User: The target is the GNAT-like C-terminal domain-containing protein from Actinopolymorpha pittospori.

Target sequence: MGAEMEWSRQVTGISGLDATWGMPRVFRGVTYRLGRLAFDRQRPRSGPPDHPILPLGHSGLNTHVPSDGGPLEPAACDNSFSTALEFFPNRFPEQVVAFGCHSWLMDEQLATYLPKTSNILRFQGRFETFTDREQADWAPLENLFHRRYEGKNVSTELLDELPQDSTLQRAIVRHLRGGGHWYNQTGWILI

Starting minibinder sequence: MKKEKRATFEFDGDEYTIYFVEDNNGDLMFELYDENGNNLAFYYVDSIDEYSKDEAIEVFKEALR

Expert: Every structure and binding outcome here is a prediction from modeled complexes, not a measurement.

User: In the first round, how do N25→F, F42→Y and R65→S together affect predicted binding strength?

Expert: Predicted strength is essentially unaffected, so the starting design remains the baseline. The binder settles differently, and its loop position 25 trades a hydrogen bond to the target's E142 backbone for ring contacts with E142, H146 and R148. On the binder's fourth strand, Y42 meets target T31 and R33 just as phenylalanine does, while position 65 only grazes target R91 either way. Gains and losses may cancel.

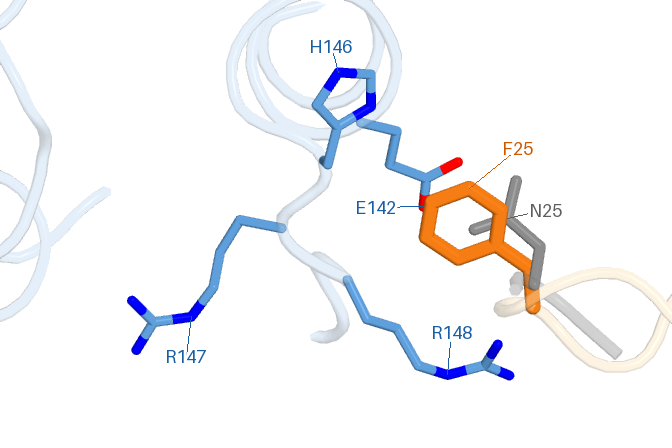
N25→F near target E142, H146 and R148, with the old binder overlaid on the new pose, the old side chain gray, the new one orange and target residues blue. In every panel, a dashed line is a polar contact in that particular model; the text follows the consensus of the predictions, so the two can differ.

User: Would you keep F42→W or drop it?

Expert: Keep it; predicted binding improves, making this the baseline. Tryptophan preserves the backbone hydrogen bond with target T31 and the contacts with T31 and R33, and also reaches A38. The larger ring probably covers more of this strand surface, although the binder moves and its N39 loses touch with R33.

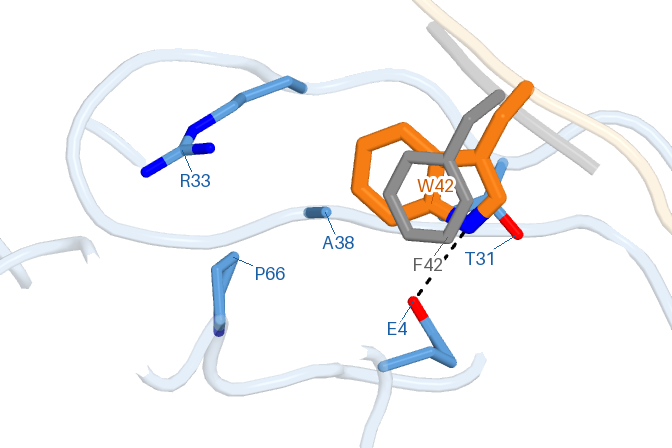
F42→W beside target T31, R33 and A38.

User: In what direction, if any, would A56→E move predicted binding?

Expert: It stays about level, and so does the baseline. Neither side chain at this binder helix position keeps in contact with the target, so the new charge appears to have no partner there.

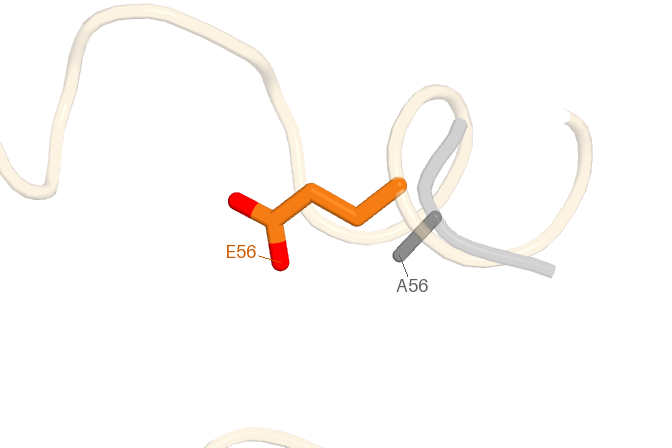
A56→E, with no target residue close enough to draw.

User: Is the modeled effect of N25→K, D27→W and L40→W on affinity positive, negative or null?

Expert: Negative, so none carries forward. The binder's D27 forms a salt bridge with target R9, which tryptophan cannot replace. K25 rests against target E142 without the old hydrogen bond, while W40 retains the backbone bond to target R33. The lost polar contacts are plausible causes, but the three changes cannot be separated.

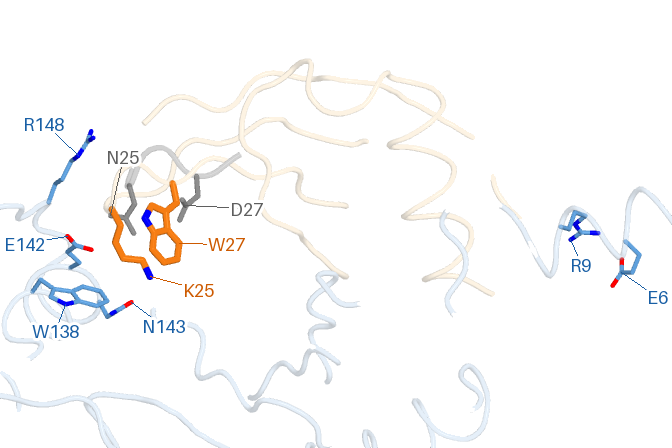
N25→K and D27→W, with target R9, W138 and E142.

User: What is the expected impact of Y43→L on binding strength?

Expert: Predicted strength decreases, and Y43 stays. This fourth-strand tyrosine lies against target F27 and V30, whereas leucine meets G29 and V30. As the binder repositions, its Y51 reaches target V26 and its E62 reaches F27, but these apparently cannot replace an aromatic ring beside F27.

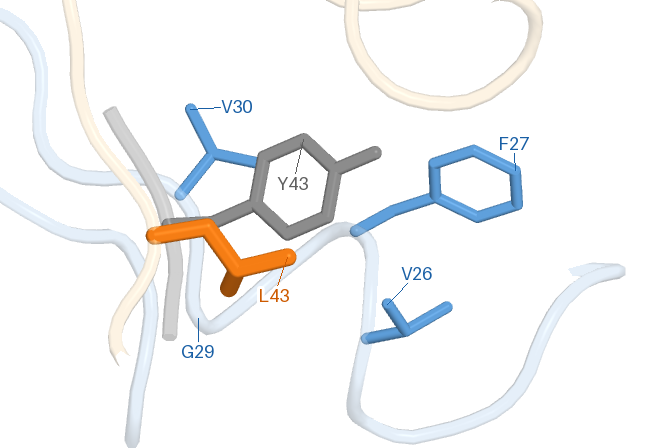
Y43→L near target F27, G29 and V30.

User: Should N25→R be kept or dropped?

Expert: Kept; modeled binding improves, and the baseline now holds R25 and W42. The binder gives up asparagine's hydrogen bond to target E142, but arginine lies against both E142 and W138. Its long, flat-tipped, positive side chain may suit an aromatic ring next to an acid. Neither phenylalanine nor lysine reaches W138 in the earlier combinations.

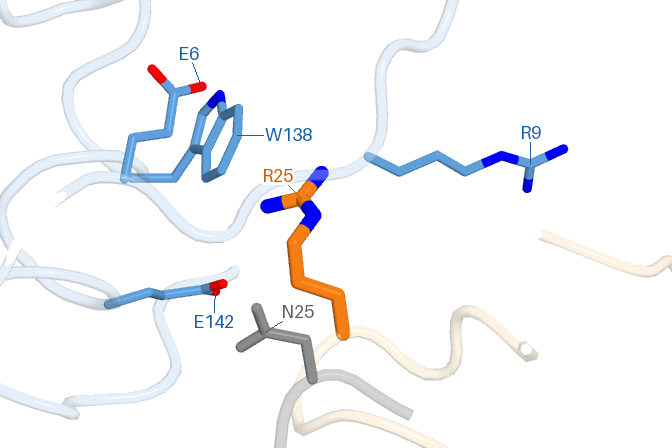
N25→R beside target W138 and E142.

User: Which way, if any, does Y43→Q move predicted binding?

Expert: Downward, so the baseline holds. Like leucine, glutamine touches target G29 and V30 but misses F27, and the binder's V59 loses F27 too. A flexible polar amide seems a poor substitute for a ring on this hydrophobic patch.

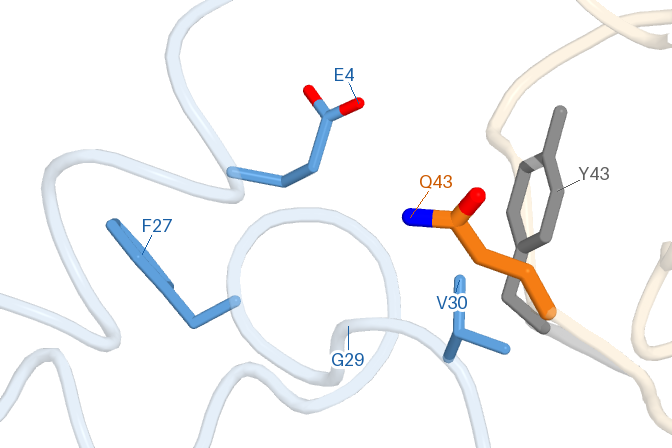
Y43→Q near target F27, G29 and V30.

User: Are M1→I, A41→S and R65→K together positive, negative or null for computed affinity?

Expert: Negative, and all are set aside. The binder's S41 gains a hydrogen bond to the target's T31 backbone, where alanine only brushes V30, T31 and Y32. However, K65 loses the backbone hydrogen bond that R65 makes to target R91. Position 1 stays clear of the target. That loss, or a polar group near V30 and Y32, could be responsible.

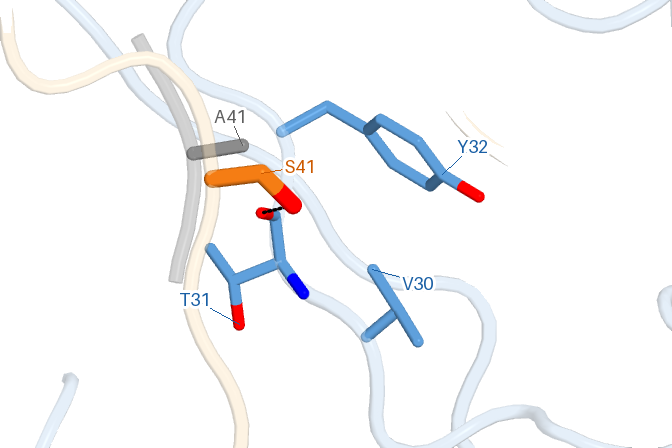
A41→S beside target V30, T31 and Y32.

User: Identify the impact of Y44→E on predicted binding strength.

Expert: Predicted strength hardly changes, so the baseline keeps Y44. This fourth-strand position exchanges contact with target R9 for a salt bridge with target R28. An exposed charge pair competes with water, which may explain why it brings no net gain.

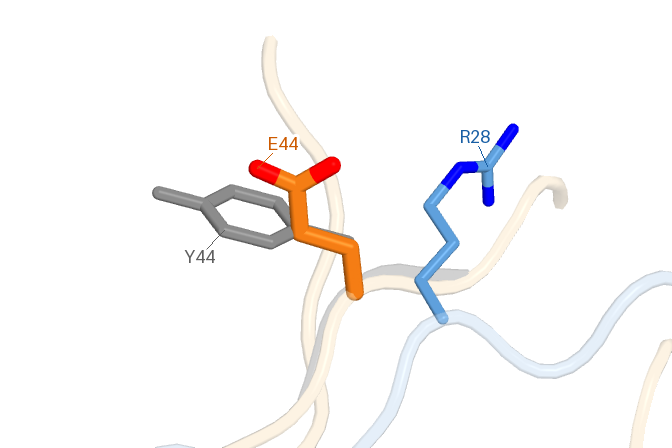
Y44→E near target R28, with the old binder overlaid on the new pose.

User: Would you keep or drop V59→L?

Expert: Drop it; predicted binding suffers badly. Valine on the binder's helix sits against target F27, while leucine meets V30 instead. The binder's Y43 also slips from F27 toward G29, although its A41 gains target Y32. The longer side chain seems to disturb the fit around F27.

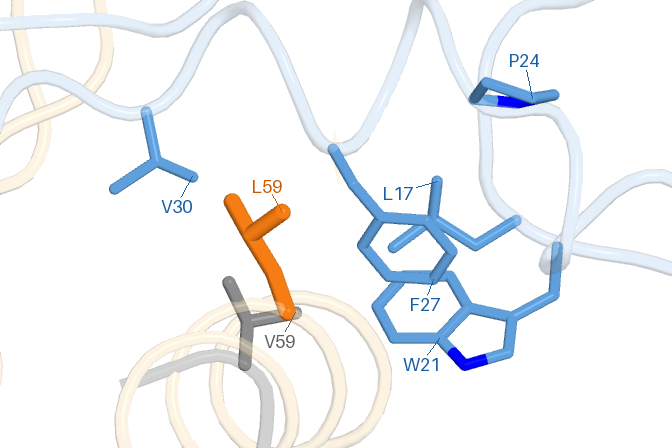
V59→L near target F27 and V30.

User: Does N24→Y move modeled binding in either direction?

Expert: Neither to speak of, and N24 stays. This binder loop position keeps its backbone hydrogen bond to target R148, which needs no particular side chain. The ring adds contact with target E142, apparently to little effect.

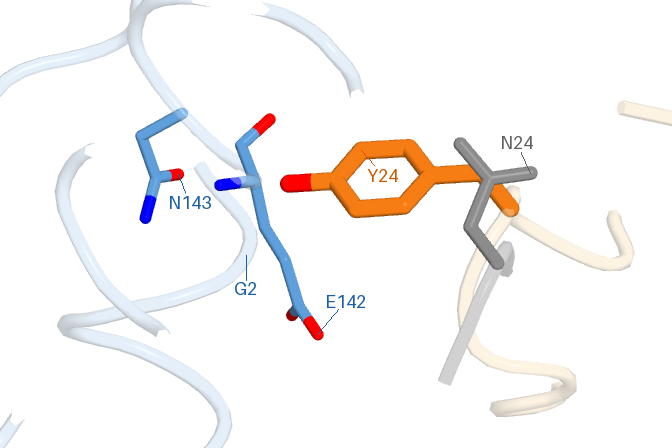
N24→Y near target E142 and N143.

User: Is the predicted effect of W42→Y on affinity positive, negative or null?

Expert: Negative, so W42 remains. Tyrosine keeps target T31 and R33 but falls short of A38. In the altered pose, the binder's N39 regains R33, and its E50 and Y51 meet the target's R25. These do not appear to compensate, which supports the idea that tryptophan's extra reach matters.

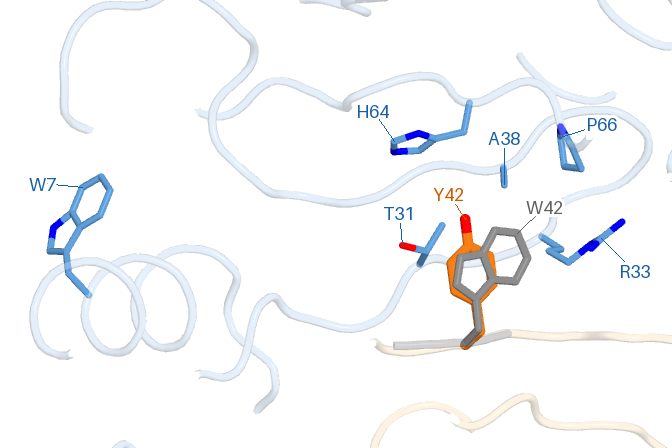
W42→Y beside target T31, R33 and A38.

User: What do A41→M, Y44→R and E50→K do to expected binding strength?

Expert: Predicted strength increases, and all three join the baseline. The binder's M41 settles against target V30 and Y32, which alanine hardly reaches. R44 gives up tyrosine's contact with target R9, and neither R44 nor K50 has a lasting target partner. Methionine filling hydrophobic space is an attractive explanation, but it is not tested alone, and the added positive charge may also matter.

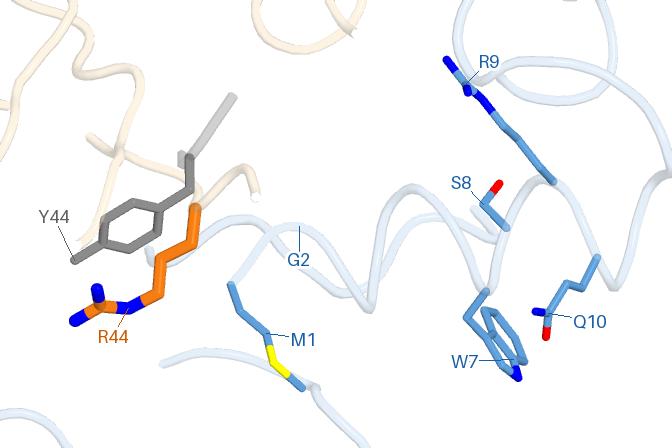
Y44→R near target W7, S8, R9 and Q10.

User: On this baseline, would you keep Y43→Q or drop it?

Expert: Drop it; modeled binding suffers heavily. Glutamine again exchanges target F27 for G29 while retaining V30. The neighboring changes on the binder's strand do not seem to make the ring dispensable.

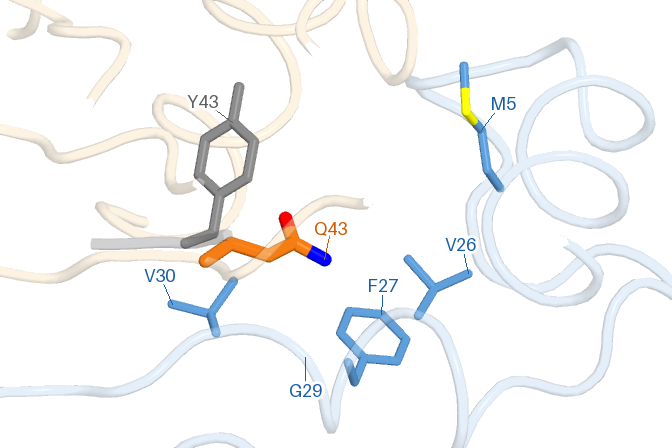
Y43→Q with target V26, F27, G29 and V30.

User: In what direction, if any, does V59→L move predicted binding now?

Expert: Downward, so V59 stays. Here valine only skims target V30, and leucine only skims F27, so direct contacts explain little. The binder shifts, its Y43 gains target W7, and its A63 and R65 both lose backbone hydrogen bonds to target R91. The extra bulk may unseat the end of the helix.

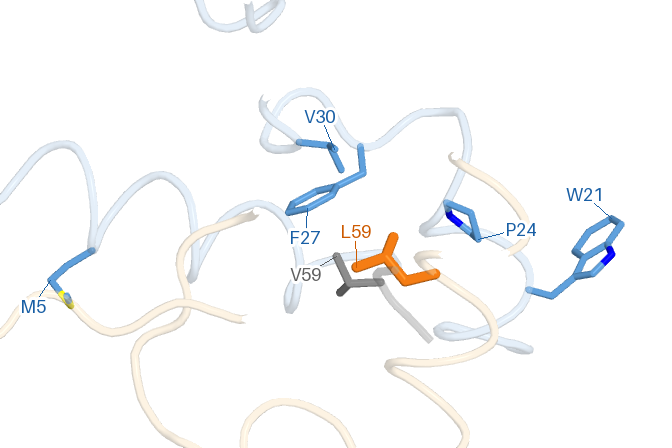
V59→L with target W21, P24, F27 and V30.

User: Is the combination of N24→Y, M29→K and Y43→Q positive, negative or null for modeled affinity?

Expert: Strongly negative, leaving the baseline as it is. The binder's position 24 moves from target R148 to H146, position 29 stays off the interface, and Q43 misses target F27. Since Y43→Q alone causes a large predicted drop on this baseline, it is the likeliest cause.

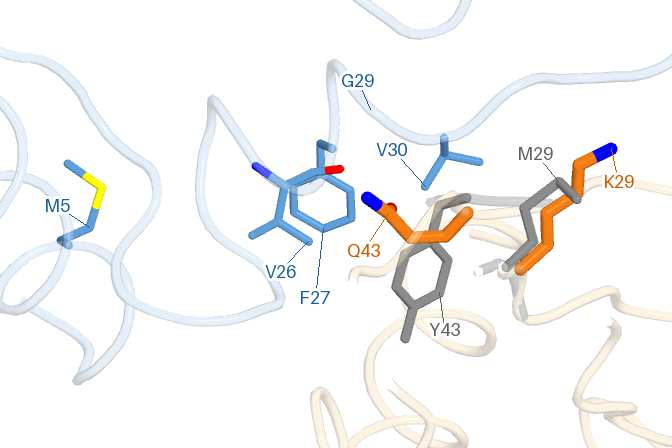
Y43→Q and M29→K, with target F27, G29 and V30.

User: How do N24→Y, Y43→Q and R44→E affect predicted binding strength?

Expert: Predicted strength falls steeply, and none is retained. The binder's Y24 only brushes target E142 and R148, and its E44 grazes the target's R25 without a salt bridge. Q43 once more meets G29 and V30 without F27, and the other changes fail to offset that probable cost.

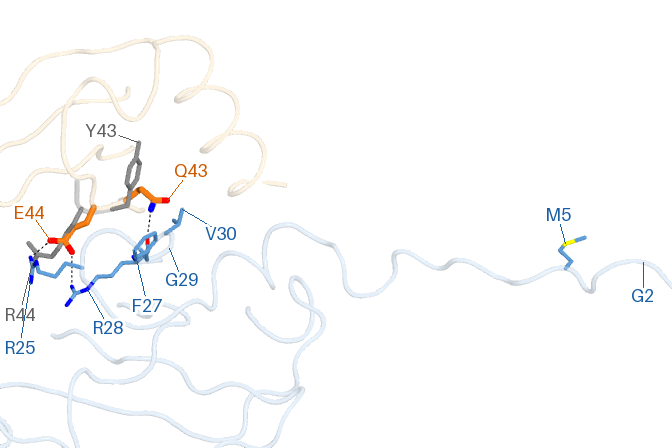
Y43→Q and R44→E, with target R25, F27, R28, G29 and V30.

User: Is W42→V one to keep or drop?

Expert: Drop it; predicted binding weakens greatly. The backbone hydrogen bond with target T31 survives, but the side-chain contacts with T31, R33 and A38 all vanish. Valine suits a strand, yet seems far too small to cover this surface.

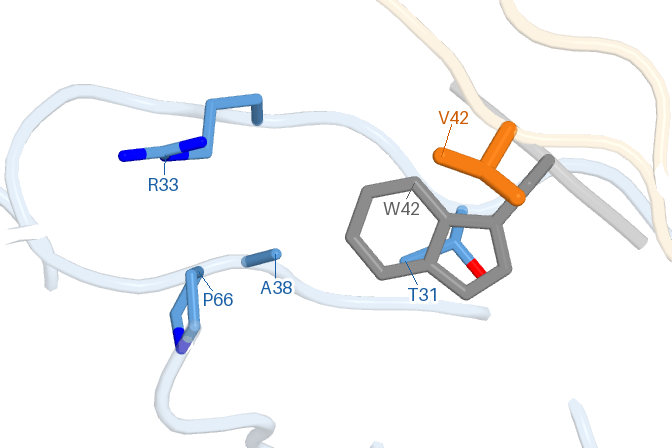
W42→V beside target T31, R33 and A38.

User: Which design is best overall, and what does this target want from a binder?

Expert: The best carries N25→R, A41→M, F42→W, Y44→R and E50→K. It is predicted to bind far better than the start, and its interface is modeled with confidence.

Final sequence: MKKEKRATFEFDGDEYTIYFVEDNRGDLMFELYDENGNNLMWYRVDSIDKYSKDEAIEVFKEALR

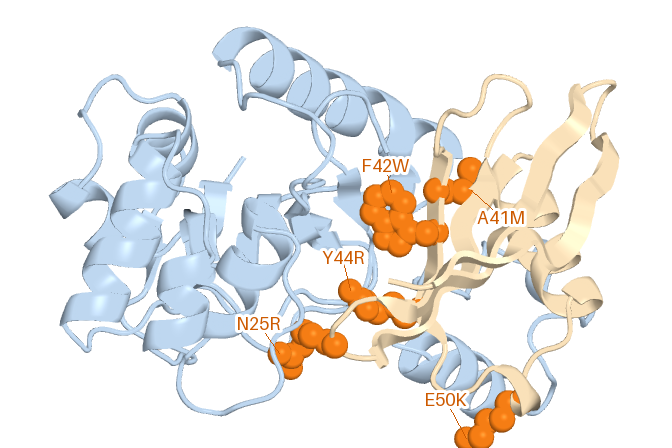
The whole final complex, with the target pale blue, the binder pale orange and side chains that differ from the start as orange spheres.

The predictions favor a binder strand paired with the target's, through backbone hydrogen bonds from L40 to target R33 and from W42 to target T31. Side chains then add coverage. Position 42 does best with tryptophan, spanning target T31, R33 and A38. Position 43 favors tyrosine's ring against target F27 and V30. Methionine at 41 fits against target V30 and Y32, though its benefit is seen only in combination.

Beyond the strand, the models favor arginine at binder position 25, against target W138 and E142, and compact valine at 59. The backbones of binder A63 and R65 hydrogen-bond to target R91, and those of E62 and R65 to the target's R25, so this end seems worth leaving undisturbed.

The predictions argue against smaller side chains at 42, leucine or glutamine at 43, and leucine at 59. Tyrosine at 24 and glutamate at 44 or 56 offer no predicted gain.